The target is a MarR family transcriptional regulator from Chloroflexota.

Target sequence: MLSAPLLQRLWDMSDNVLYPEAVTFIRRLINEKGCSPLPTSQVMGLLNIANAANYSELVHFIRHQRERNWPDSKKDIKTFYTELDLWFVTLRNRLVRNEFRLLSKGLSPVAANREVDEIMTTLAHEFIQHLVAENGVLSSQKADEQRSRRR

Starting binder sequence: MRERYRIIDGSWEEVEKALKKESKEALEFIREKSKTLNFFLYQSKEVTIVARVRDGKYRLIIAYH

Predicted structure:
């Protein structure tokens, strides 16, 4: 259970770090990697696992999705999960290096690792929530553009 | 518009207060979905709302198109 002071700092990090990075993440996939916004089925699957999972279970799910034999028409879904896995690994490394000043001092290595993963669970849920929100905006904009072109 | 990206963190009363005048459709959807789901989205032509619910506490991200 995370303390109230820590939770407030995680909300601040969500607003100031995770939101801009989620926007950058999804826009880069679409604009630079040639991906489409995630389809609804993938969004619902991601929300379902994030609802039930701690960080370790979420990473396991993401890596399983990376390793699926996706058909060519769905290669952008493989790209999404590959990039999401990398992003979470990167975020965890930044947390371990104490770049966000969130970690307790004086813990055993086992206790320190547990604290990191408990914090990562909250951060991962926050990032996914931001990511899905921006994906929804981009999906709507793409649908509007397609309707405009038919005219 | 980045200022139209809102986070609501509170009770059902806070959610209702935030959405009542903005979209009764979204408010009804969230009320019904929260009975069975704890992490879900609502989408219309104007807005995407991603909702998380735990023990009667709501955390909504409202992103305007």

All structures and effects described here come from computational prediction, and none has been measured.

## Mutant 1: A63F

With A63F, predicted affinity falls sharply. A63, on the binder's fourth strand, rests against target A133. Phenylalanine also reaches target G136 and V137, but the binder repositions and its Y5 loses target Y19 and H130. The ring is probably too large to fit this close to the target helix.

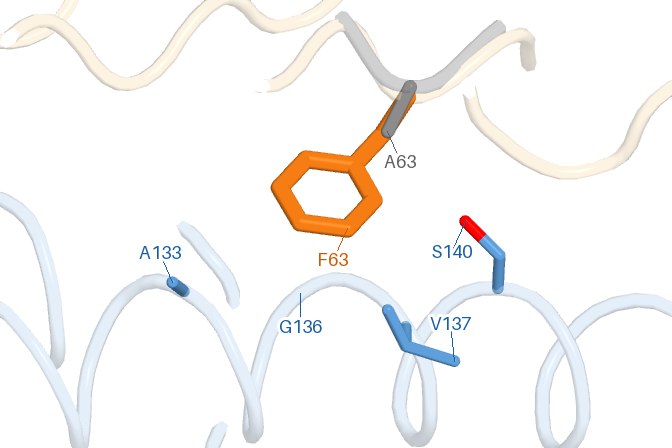
A63F beside target A133, G136, V137 and S140, with the old binder laid onto the new pose; in close-ups the old side chain is gray, the new one orange and target residues blue. These views use one predicted model apiece and draw its polar contacts as dashes; some don't hold up in repeat predictions, and the text doesn't count them.

## Mutant 2: V50L

V50L makes predicted binding much weaker. On strand 3, valine sits against target Q129, V132 and A133, and its backbone hydrogen bonds to Q129. With leucine, the model cannot place the binder reliably. This suggests a snug site suited to a short side chain that also favors strand structure.

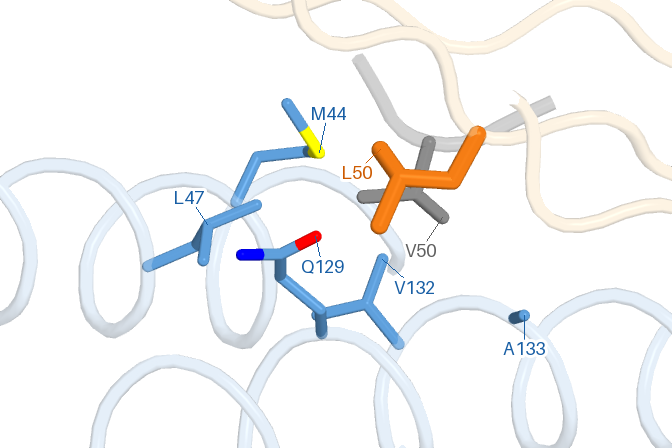
V50L with target M44, L47, Q129, V132 and A133.

## Mutant 3: R59M

Predicted binding is greatly reduced by R59M. The strand 4 arginine lies against target W11, forms a salt bridge with E126 and hydrogen bonds to Q129 through its backbone. Methionine yields no dependable binding arrangement. It keeps much of the length, so the missing positive charge is the likely problem.

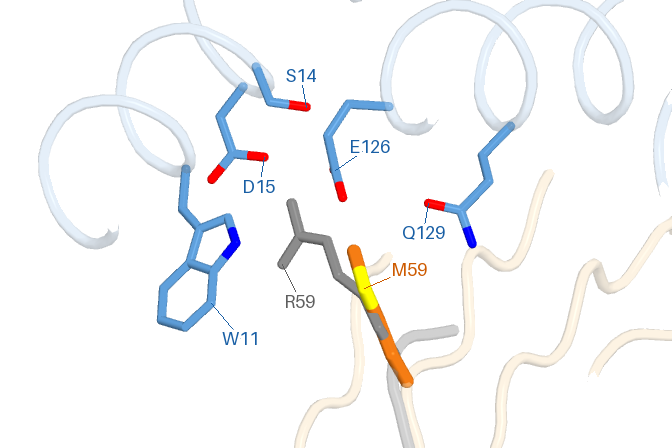
R59M with target W11, S14, D15, E126 and Q129.

## Mutant 4: A63S

Predicted affinity falls with A63S. Serine only grazes target A133, which alanine sat against, and binder Y5 loses its hold on target H130. As both a bulky and a polar replacement do worse, this spot seems to prefer something small and nonpolar.

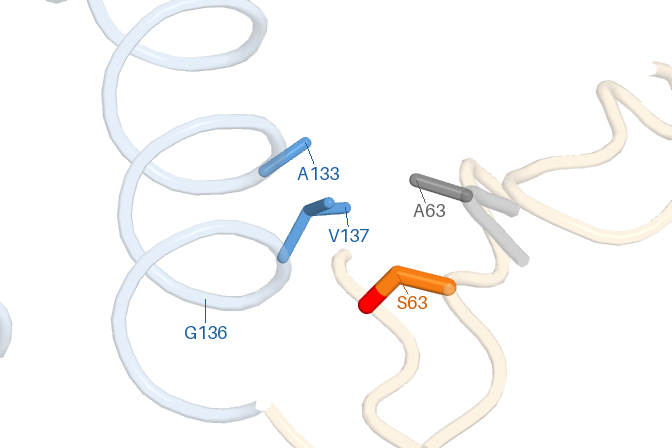
A63S with target A133, G136 and V137.

## Mutant 5: K45S

K45S leaves predicted binding essentially unchanged. This binder loop position only brushes target S140 with either side chain, so the lysine appears to contribute little. The parent sequence keeps K45.

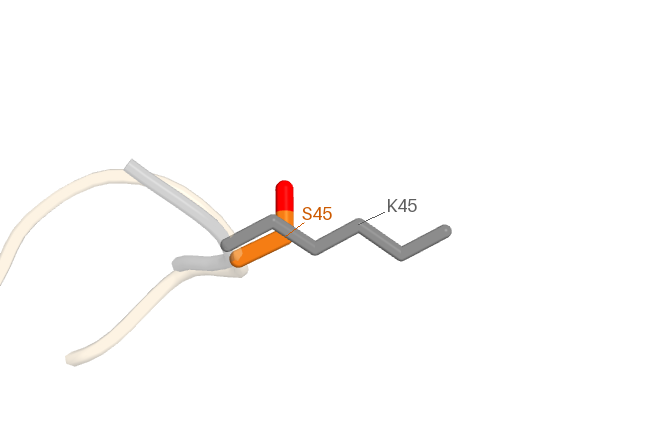
K45S, with no target residue close enough to be drawn.

## Mutant 6: R52V

For R52V, predicted binding is weaker. The strand 3 arginine makes a salt bridge with target E126 and a hydrogen bond to Q129. Valine still touches Q129 but can make neither bond, and binder V50 also loses its backbone bond to Q129. Nonpolar contact alone seems insufficient here.

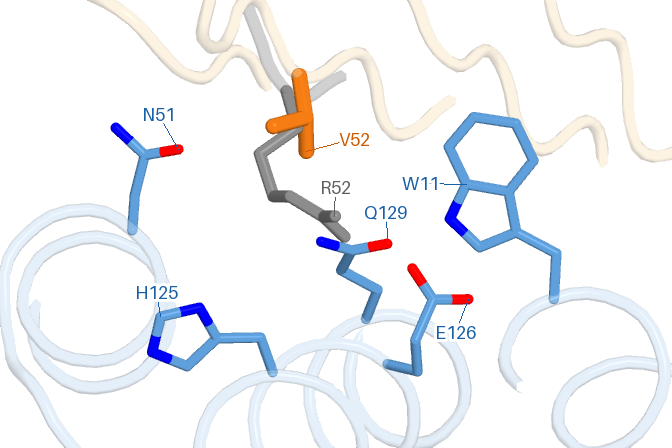
R52V with target W11, N51, H125, E126 and Q129.

## Mutant 7: D9E

D9E brings a large fall in predicted affinity. The strand 1 aspartate has only marginal contact with target W11. The longer glutamate brings its negative charge close to target D15, and the binder settles differently, losing the contacts of its Y5 with target H130 and its F39 with target L47. Charge repulsion is a plausible cause.

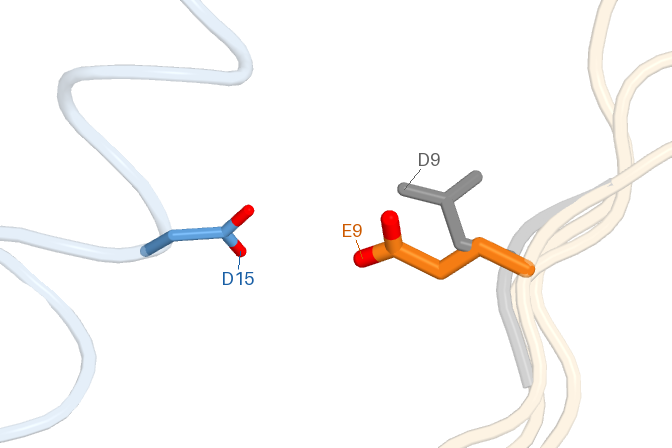
D9E near target D15, with the old binder laid onto the new pose.

## Mutant 8: Y5I+R59Q

With Y5I+R59Q, predicted binding is far weaker, and the modelled complex becomes uncertain. The pair removes the strand 1 tyrosine that contacts target Y19 and hydrogen bonds to H130, along with the charge that pairs with target E126. Their effects cannot be separated, although R59M suggests that losing the charge could be enough.

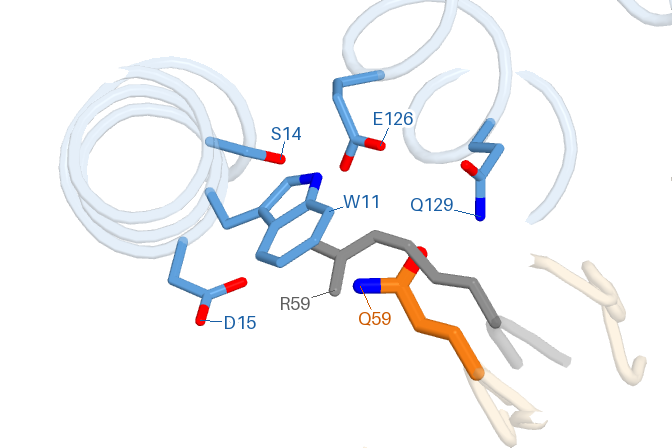
R59Q with target W11, S14, D15, E126 and Q129.

## Mutant 9: R52P

Predicted affinity drops steeply for R52P, which has no reliable placement on the target. Like valine, proline gives up the bonds to target E126 and Q129. It also lacks a backbone NH and fits poorly within a strand, so distortion of the binder's sheet may explain the larger loss.

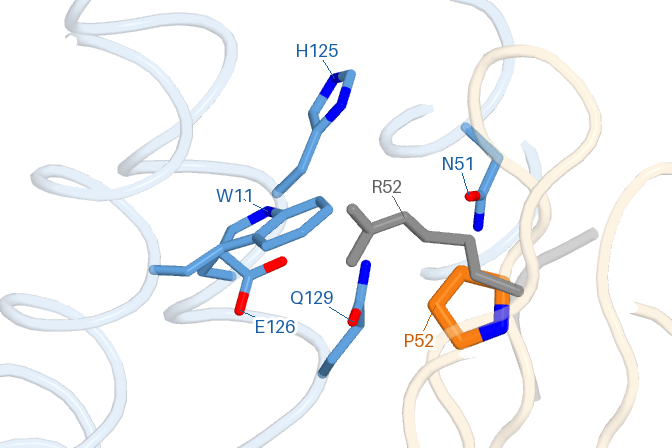
R52P with target W11, N51, H125, E126 and Q129.

## Mutant 10: Y5W+I7L

Y5W+I7L greatly reduces predicted binding. Tryptophan keeps target Y19 and reaches D15 but gives up H130. Nearby on strand 1, leucine skims target D15 as isoleucine did, without its light touch on H130. Binder residues 50, 52 and 59 all lose hydrogen bonds to target Q129, suggesting that the disturbance spreads across the sheet, though neither substitution can be singled out.

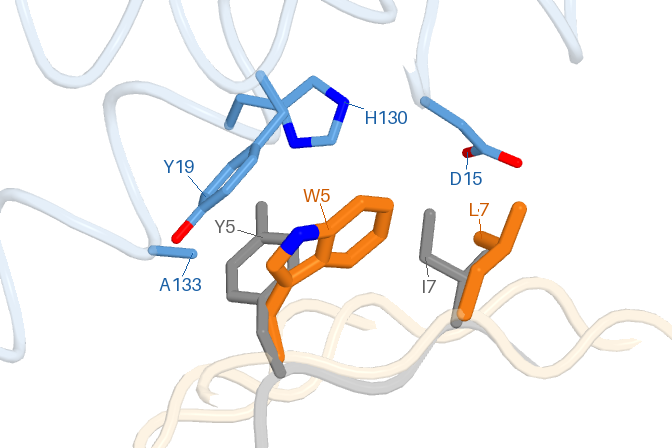
Y5W+I7L with target D15, Y19, H130 and A133.

## Mutant 11: F40Y

Predicted binding is reduced with F40Y. On strand 2, phenylalanine just reaches target L47, while tyrosine has no consistent target contact. The neighboring binder F39 moves from target A50 and Q129 toward M44 and N48. The effect may be indirect, since the contacts do not show why an added hydroxyl matters.

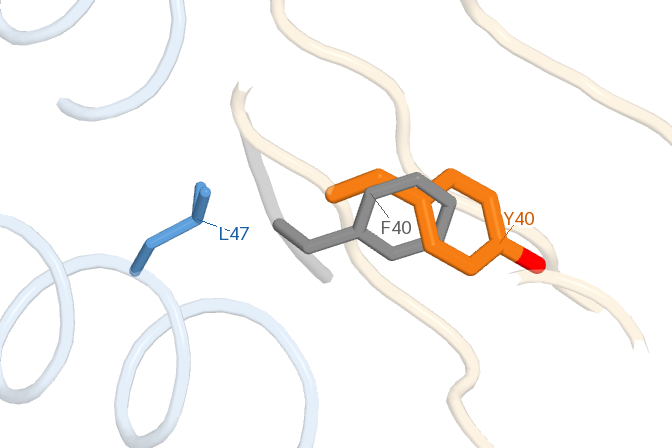
F40Y near target L47.

## Mutant 12: D9R+K57F

With D9R+K57F, predicted affinity rises. Where aspartate hardly engaged the target, R9 lies against W11 and forms salt bridges with D15 and E126. On strand 4, F57 also meets target W11, replacing a lysine with no lasting contact. A positive charge facing acidic residues and a ring beside tryptophan both make chemical sense, but their shares of the gain are unknown. This mutant becomes the parent sequence.

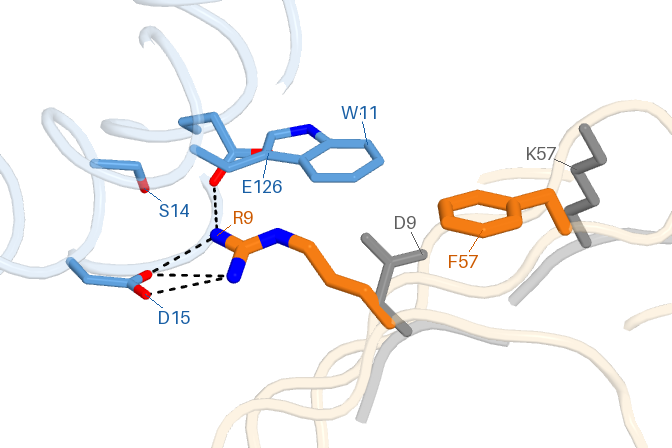
D9R+K57F with target W11, S14, D15 and E126.

## Mutant 13: Y5M+V50Q

Y5M+V50Q gives weaker predicted binding than the new parent sequence. Methionine retains target Y19 but not H130. Glutamine hydrogen bonds to target H130, yet loses valine's contact with V132 and backbone bond to Q129. The binder reorients, and its R9 parts from target E126. As with V50L, a longer residue at 50 may fit badly, although Y5M could contribute.

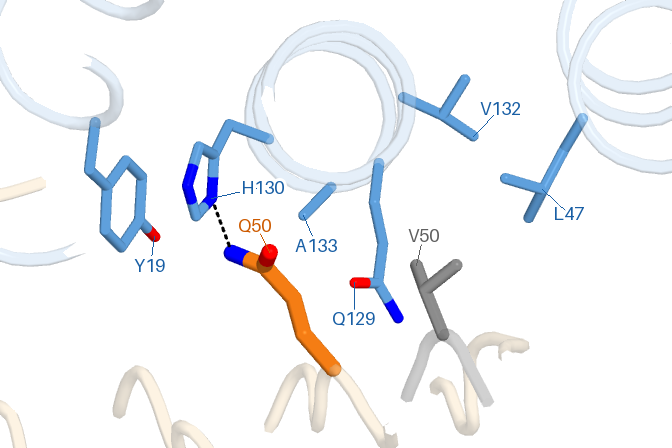
V50Q with target Y19, L47, Q129, H130, V132 and A133.

## Mutant 14: R52H

Predicted affinity falls with R52H. In this parent sequence, arginine hydrogen bonds to target H125 and lies along H125 and Q129. The shorter, mostly neutral histidine only grazes target N51 and Q129, and binder V50 and R59 lose their backbone bonds to Q129. Arginine's reach and polar tip probably help seat the sheet.

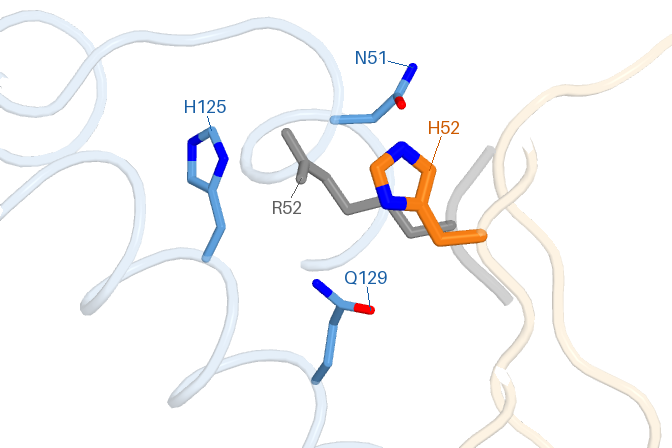
R52H with target N51, H125 and Q129.

## Mutant 15: F39L

F39L leaves predicted binding about the same. The strand 2 phenylalanine touches target L47, A50, N51, I128 and Q129, whereas leucine meets just L47 and N48. New hydrogen bonds elsewhere, including binder R52 to target N51, may compensate. The ring appears dispensable, but the parent sequence retains it.

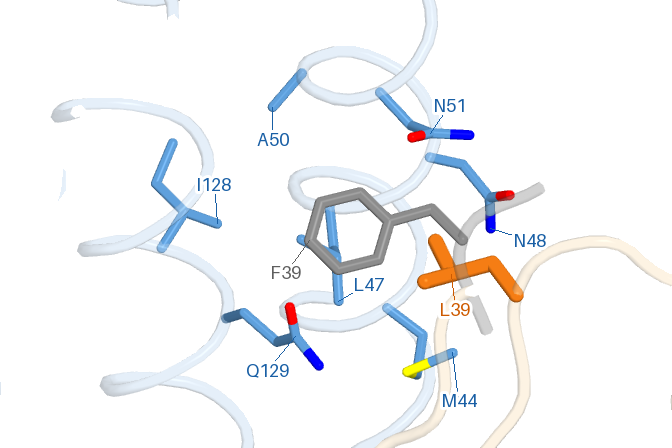
F39L with target M44, L47, N48, A50, N51, I128 and Q129.

## Mutant 16: R9W+Q43S

For R9W+Q43S, predicted binding is reduced. Tryptophan keeps contact with target W11 but cannot form salt bridges with D15 and E126, and binder F57 comes away from W11. On strand 2, serine loses glutamine's hydrogen bond to the backbone of target G136. Either substitution could account for the decline.

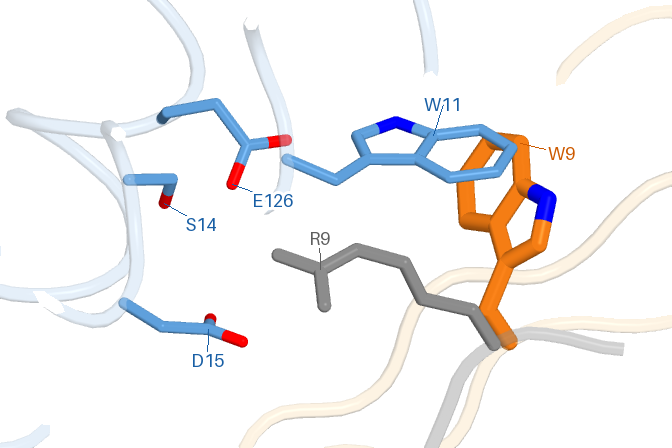
R9W with target W11, S14, D15 and E126.

## Mutant 17: R59K

Predicted binding is improved by R59K. Lysine preserves the salt bridge with target E126 and the backbone bond to Q129, fits against both residues and adds a hydrogen bond to H130. Binder Y5 lets go of target H130, while binder I7 and I61 gain contact with target Y19. Unlike methionine or glutamine, lysine keeps the charge, and its smaller tip may fit better than arginine's. R59K joins the parent sequence.

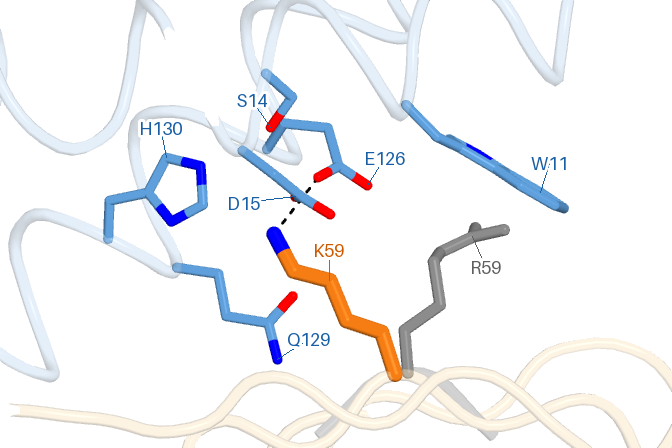
R59K with target W11, S14, D15, E126, Q129 and H130.

## Mutant 18: Y5H

Y5H produces no clear change in predicted affinity. Histidine rests against target Y19 just as tyrosine does. With binder K59 now bonding to target H130, a smaller ring seems sufficient here. The parent sequence keeps Y5.

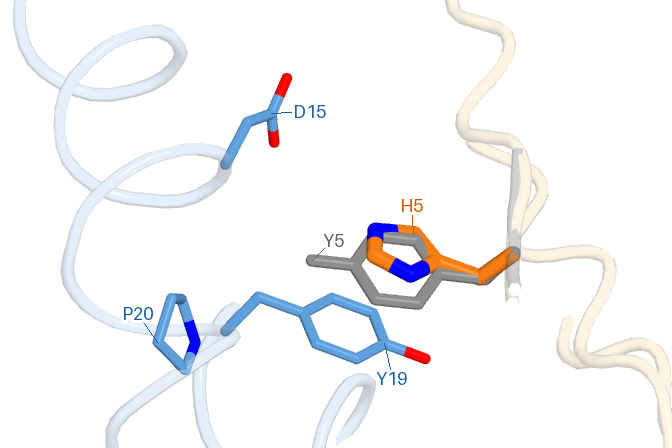
Y5H with target D15, Y19 and P20.

## What the predictions favor

The best design is mutant 17, carrying D9R+K57F+R59K. Its modelled interface is confident, and its predicted binding is much stronger than that of the starting binder.

Final binder sequence: MRERYRIIRGSWEEVEKALKKESKEALEFIREKSKTLNFFLYQSKEVTIVARVRDGFYKLIIAYH

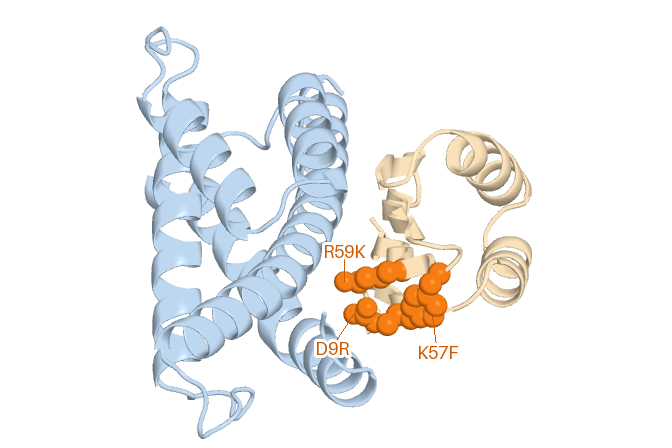
The final complex, with the target pale blue, the binder pale orange and the side chains that differ from the start as orange spheres.

The predictions favor a binder sheet lying closely along the target helix that carries Q129 and A133. Compact nonpolar residues suit the center, with valine at binder position 50 and alanine at 63, while the backbones of 50 and 59 hydrogen bond to target Q129. The acidic patch at target D15 and E126 favors positive side chains: arginine at binder positions 9 and 52, and lysine at 59.

Around this core, binder F57 meets target W11, though its benefit was seen only together with D9R. Binder I7, I61 and a tyrosine or histidine at 5 cover target Y19, and either phenylalanine or leucine at 39 serves against target L47. Binder loop position 45 tolerates serine.

The predictions argue against extra bulk at binder positions 50 and 63, serine at 63, tyrosine at 40, an acidic side chain reaching toward target D15, and loss of the positive charge at 52 or 59, especially by putting proline in the strand.